The site on this aspartyl-tRNA amidotransferase from Eubacteriales posed a problem of mixed chemistry. Its mostly helical surface scattered nonpolar side chains among charges of both signs, all to be accommodated by a 92-residue minibinder.

Target: MSKLADRLSEDFKAAMKNKDKDRKTVIQMVRAAVLQYEKDEQVEATDGDIMKIVEKEIKKRRELITEVADQRPEAAEEAKFEISILEDYLPEQLDEAELREIIQNTVNEIGASSMKDMGRVMKEVLAKVQGQADGSSISTIVKEILG

Starting binder: DFDDFFDDDYDDAIEEELNKNAEAILILNRAIQIYRRLDRELFKFVMRLGKKLGIKDEKKVQKVARKAEKALKKIFEILYRILIRILYKLQQ

Co-folded model of the target and the binder:
């Protein structure tokens, strides 16, 4: 059993004990998504798998917020709250300055000098920051440095 | 008020026991997803009715739609508690 799977189970029990219905619901939705993934793929989910599932759940809620913000403000606020809970299961996110420093150092280390090196830079940076920054933020900064 | 007929501690205890069973977790999550879909459709339906009835004040229609969503939420909370009791009995 992975460390995140154990943590999700323990956090579900804590939310029940604390009578925190909203937190309980979000945690149960993640646990259900993990179980569905394991059933569909015939595997036991790793921490990496669980992080990807959590990222997908966050993305769904960000899309909902954009779609409904002015017309269904309570739904948007609920989604923001659920995102805050979900983010606790991901590694601490790098701020722009930290991410830029890592990208610049990587560019220097592999000798990248132009946009034709974009793929090599992206591959190396993604390996270094796994789960701490999204790919669009990384690609934006890489383009700024190489372009 | 149906909430007066439920025991929160009992319902929490049986839900915790159900969460030891993967299929029960999946069924309960399906119920939550159905509710969220119905909630979106209810909002859209009320907004469409306001338009068909010629109500010009869109904010007034939105307020009614949100009130309808609050009522749906209360109904779902009751149905969810009934569902966990049914699932628990089926496992006994």

All structures here were modeled, so read every binding effect as a prediction rather than a measurement. At each step, a script made two swaps in the working design, meaning the best binder so far.

## Step 1: L26K and D39T

Binder L26 lay against target A32, L35 and Q36, while D39 salt-bridged target R72. Think of L26K with D39T as a predicted downgrade to binding. K26 lost the packing and sat near target K39, and T39 only grazed R72. Lost nonpolar contact and charge repulsion were plausible costs.

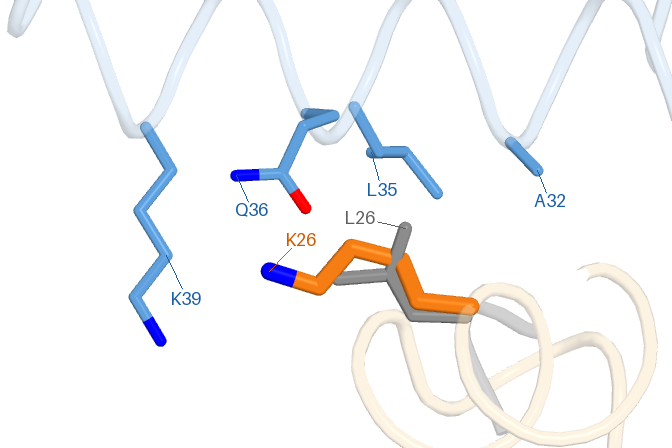
L26K beside target A32, L35, Q36 and K39, with the old side chain gray, the new orange and target residues blue. In every panel, a dashed line is a polar contact in that particular model; some don't hold up in repeat predictions, and the text doesn't count them.

## Step 2: E15D and R36A

Binder E15 paired with target K24, while R36 touched target M29 and bridged E78 and E82, near the like-charged R61. As a result of E15D and R36A, predicted affinity fell. D15 kept its salt bridge but A36 held no lasting contact, suggesting that the arginine was the greater loss.

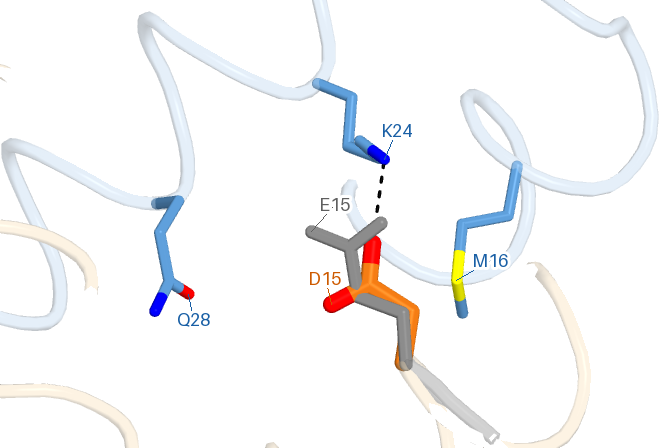
E15D with target M16, K24 and Q28.

## Step 3: D39W and R40D

Binder D39 bridged target R72, which R40 only brushed. The D39W/R40D mutant was expected to bind much as the working design did. W39 met target A75 and D40 took over the bridge, probably compensating. Neither swap was kept.

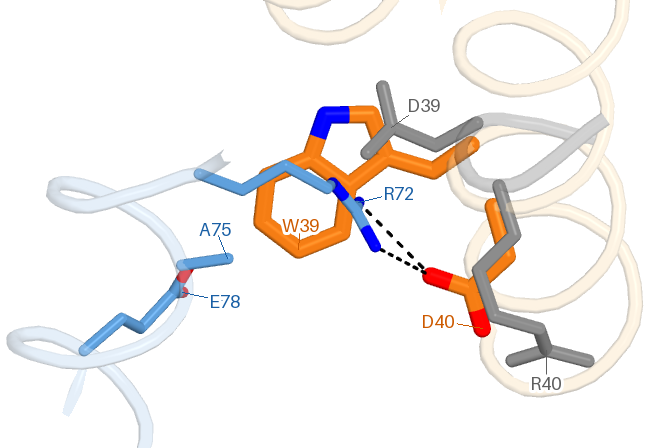
D39W and R40D with target R72, A75 and E78.

## Step 4: Q33V and R36H

Binder Q33 skimmed target M29, while R36 rested on it and bridged target E78 and E82. What Q33V with R36H did to modeled binding was reduce it. V33 made no stable contact and H36 formed no bridges, again suggesting a need for a long, positive side chain at 36.

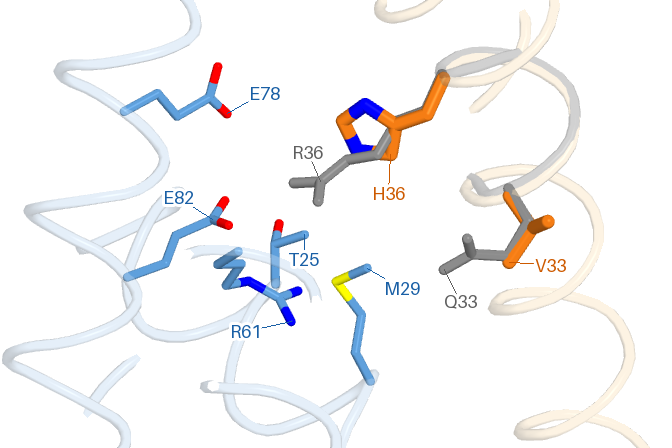
Q33V and R36H with target M29, R61, E78 and E82.

## Step 5: E15Y and L26S

Binder E15 bridged target K24, and L26 covered target A32, L35 and Q36. E15Y with L26S was predicted to be highly unfavorable for binding. No reliable bound arrangement emerged, so contacts could not explain the result.

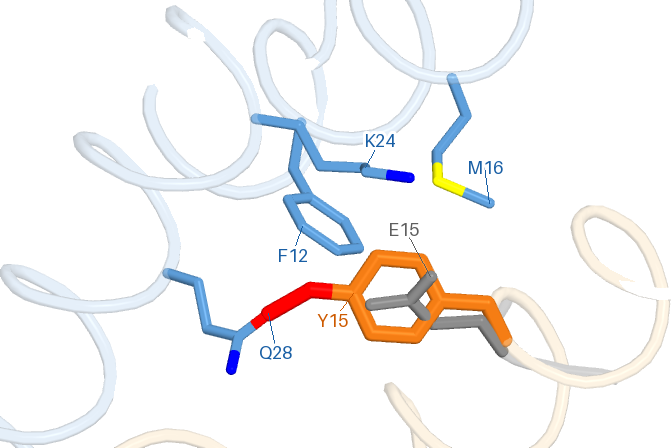
E15Y with target F12, M16, K24 and Q28.

## Step 6: N19Q and N29G

Binder N19 touched target F12 and hydrogen-bonded to R31, while N29 rested on target A32. Think of N19Q with N29G as a predicted upgrade, and both swaps entered the working design.

Q19 kept both partners and added a hydrogen bond to target Q28, which binder Y80 released. G29 hardly met A32, while binder I25 gained packing on target R31 and binder R30 bonded to target Q36. Glutamine's extra reach or the room left by glycine may have improved the fit, but neither was tested alone.

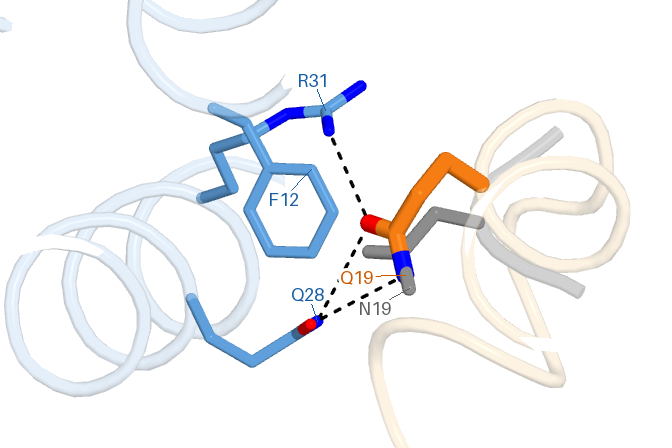
N19Q with target F12, Q28 and R31.

## Step 7: I25K and F43Y

Binder I25 nestled against target R31, A32 and L35, and F43 against target Q71 and R72. The I25K/F43Y mutant was expected to bind far less avidly than the working design. Y43 retained only R72. K25 still touched L35 but brought a positive charge beside R31, probably the larger problem.

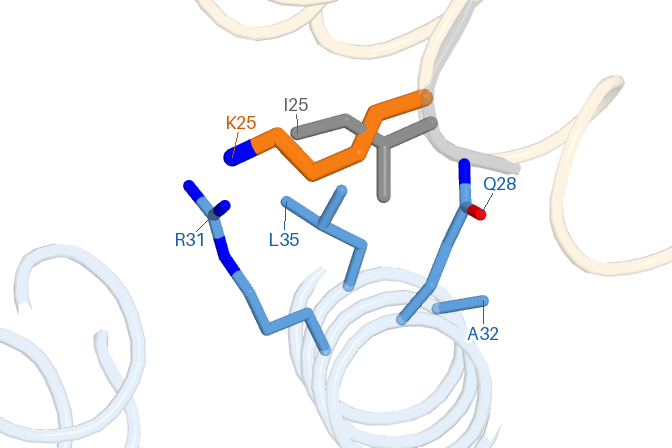
I25K with target Q28, R31, A32 and L35.

## Step 8: I25T and L26E

Together, binder I25 and L26 covered target R31, A32, L35 and Q36. I25T with L26E sharply reduced modeled binding. Both positions lost A32, and E26 replaced binder E23 as the partner of target K39. Polar side chains apparently could not substitute for hydrocarbon over this patch.

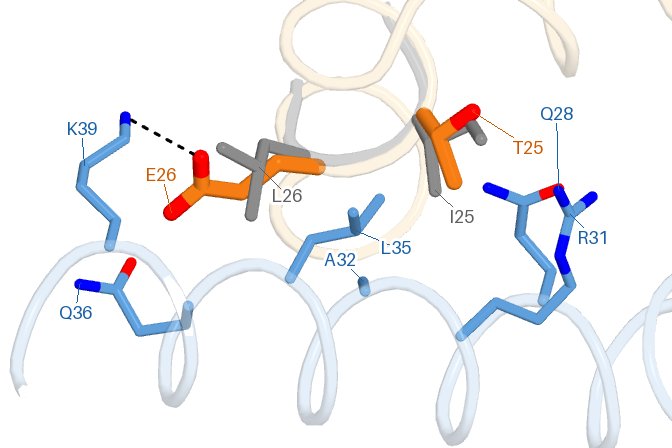
I25T and L26E with target R31, A32, L35, Q36 and K39.

## Step 9: D9E and F43G

Binder D9 paired with target K19, and F43 leaned on target Q71 and R72. D9E with F43G was roughly neutral for predicted binding and was not kept. Those contacts largely vanished, but binder M47 reached R72 and binder Q62 bonded to the Q71 backbone, perhaps filling in.

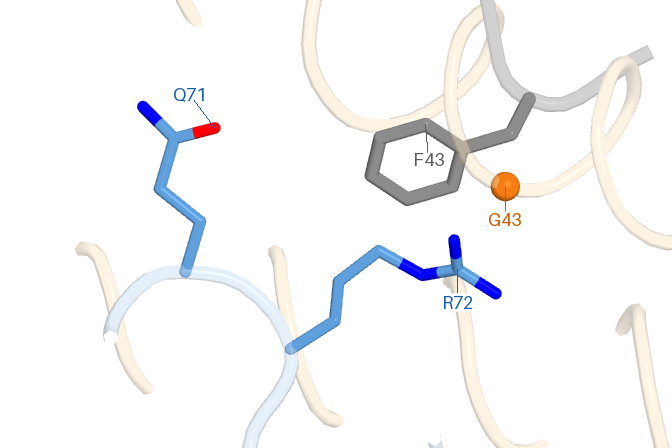
F43G with target Q71 and R72.

## Step 10: I25W and R40D

Binder I25 contacted target R31, A32 and L35, while R40 grazed target L64 and R72. Think of I25W with R40D as a major predicted downgrade. D40 bridged R72, as in the neutral step 3, casting suspicion on the tryptophan. W25 reached target F12 and Q28 but lost A32, and binder A22 came off L35, suggesting excess bulk.

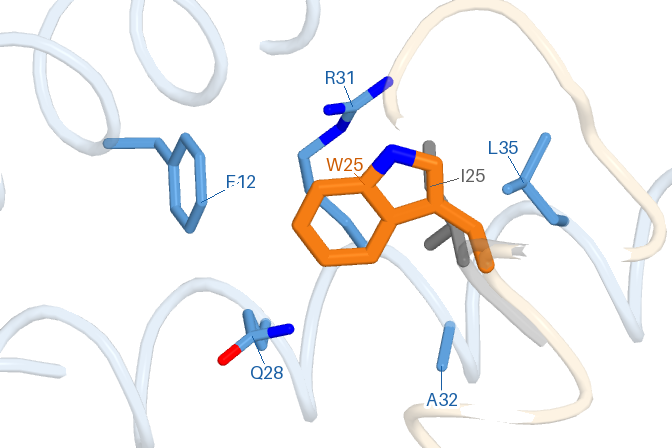
I25W with target F12, Q28, R31, A32 and L35.

## Step 11: E15I and L26Y

Binder E15 touched target F12 and M16 and bridged K24, while L26 sat on target A32, L35 and Q36. As a result of E15I and L26Y, much predicted affinity was lost. I15 gave up K24, and Y26 hydrogen-bonded to Q36 but left L35. The missing charge, the bulky ring or both could have been responsible.

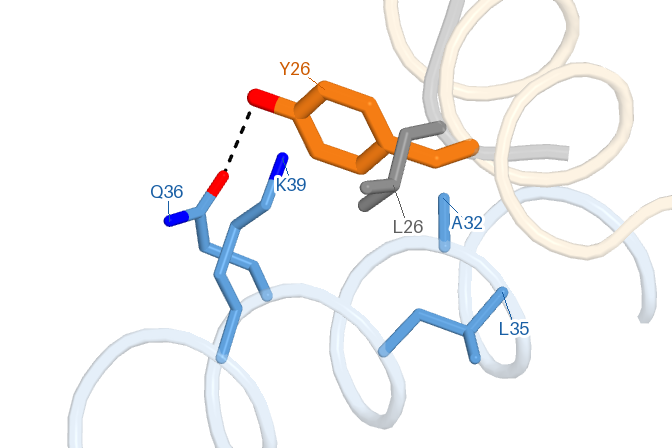
L26Y with target A32, L35, Q36 and K39.

## Step 12: E15D and E69D

Binder E15 and E69 bridged target K24 and R72, respectively. The E15D/E69D mutant was expected to bind about as well as the working design, which stayed unchanged. Both bridges survived, although D15 lost its packing. Charge seemed to matter more than length at 15, further implicating R36A in step 2.

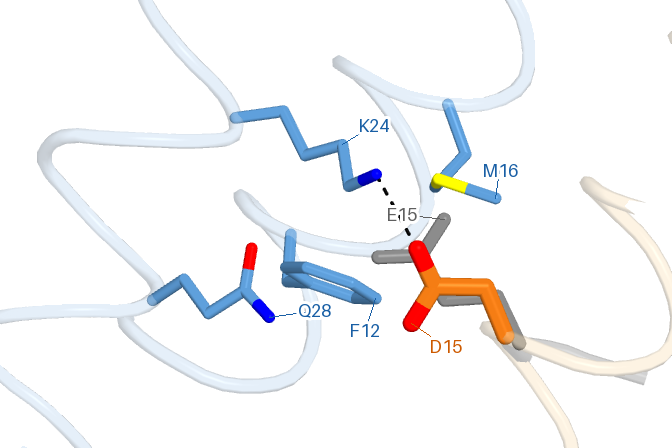
E15D with target F12, M16, K24 and Q28.

## Step 13: E23K and R30L

Binder E23 paired with target K39, and R30 bonded to target Q36 near that same lysine. What E23K with R30L did to computed binding was essentially nothing, and neither was kept. Both positions lost steady contact, so these polar links were perhaps worth little, or relief of repulsion offset their loss.

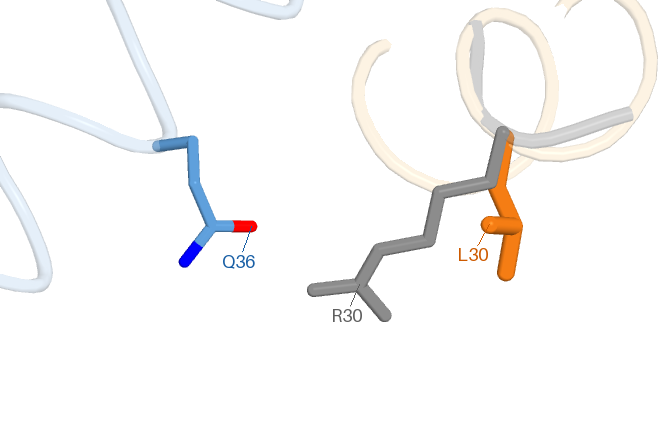
R30L with target Q36.

## Step 14: E23Q and R30G

Binder E23 and R30 again began in contact with target K39 and Q36. E23Q with R30G was predicted to be neutral and was also set aside. Q23 scarcely reached K39 and G30 had no lasting partner, reinforcing the impression that these links were dispensable.

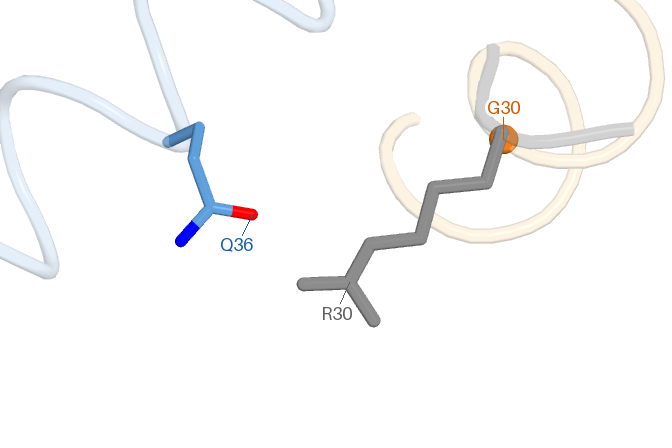
R30G with target Q36.

## Step 15: E15R and Q19E

Binder E15 bridged target K24, while Q19 hydrogen-bonded to target Q28 and R31. Think of E15R with Q19E as a steep downgrade in predicted binding. E19 bridged R31 but lost Q28, R15 touched only target M16, and binder D12 lost target K19. Charge reversal at 15 was a plausible cause, though E19 may have contributed.

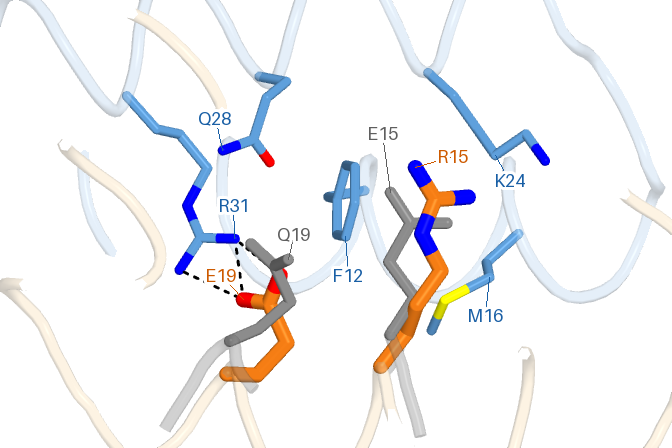
E15R and Q19E with target F12, M16, K24, Q28 and R31.

## Step 16: E16A and E23D

Binder E16 brushed target K13 and M16, and E23 bridged target K39. With E16A and E23D, predicted affinity was neither gained nor lost, so the working design stood. A16 settled against M16 and D23 lost the bridge, which again appeared optional.

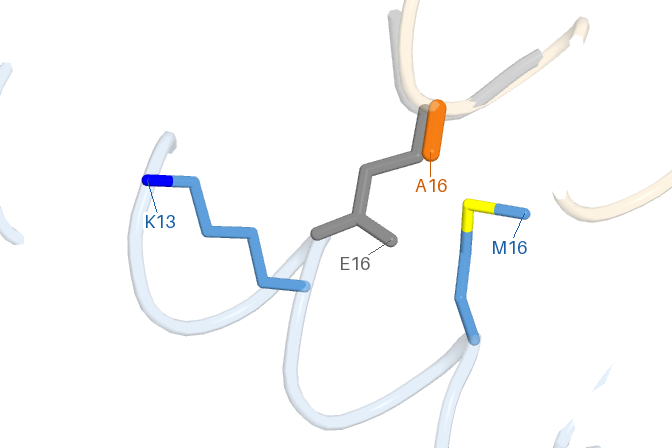
E16A with target K13 and M16.

## Step 17: L26I and E69N

Binder L26 lay across target A32, L35 and Q36, while E69 bridged target R72. The L26I/E69N mutant was expected to bind more avidly than the working design, and it was kept.

I26 retained L35 and Q36, and N69 only grazed R72. Elsewhere, binder R40 packed against target L64, and binder Q62 and R66 engaged target Q71. Isoleucine preserved leucine's size and nonpolar character, and the helices may have settled better, but neither swap could be credited alone.

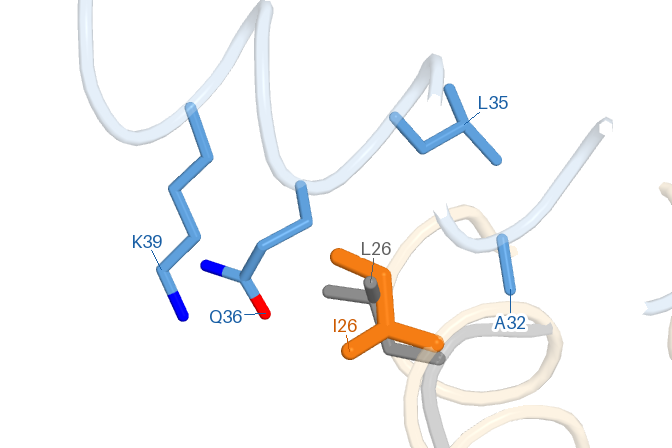
L26I with target A32, L35, Q36 and K39.

## The final design and what the target wants

The best design carried N19Q, N29G, L26I and E69N. It was predicted to bind far better than the start, with a confidently modeled interface.

Final binder: DFDDFFDDDYDDAIEEELQKNAEAIIILGRAIQIYRRLDRELFKFVMRLGKKLGIKDEKKVQKVARKANKALKKIFEILYRILIRILYKLQQ

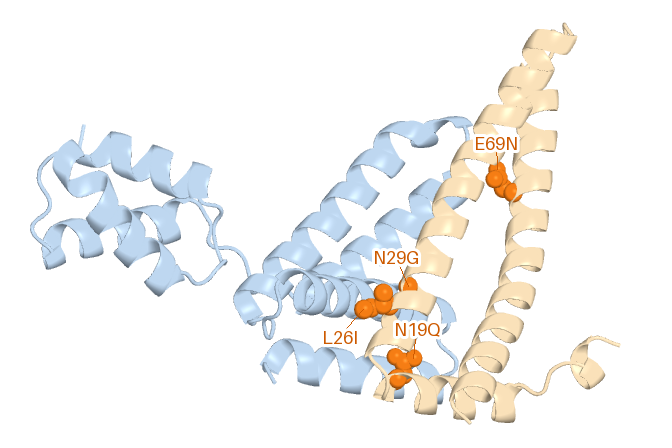
The final complex, with the target pale blue, the binder pale orange and side chains changed from the start as orange spheres.

The predictions favored medium-sized aliphatic side chains over the target's A32 and L35 patch: isoleucine at binder 25, and isoleucine or leucine at 26. Every pair that put a charged, polar or aromatic residue there fared worse.

Around that center, they favored an acid at binder 15 for target K24, and arginine at 36 for target M29 and E82. They also preferred glutamine at 19, bonding to target Q28 and R31, together with glycine at 29. Binder positions 9, 16, 23, 30 and 69 looked more forgiving.

Since the swaps came in pairs, these assignments are inferences. On that basis, avoid removing the charge at 15 or 36, and avoid trading the central nonpolar fit for an extra salt bridge or hydrogen bond.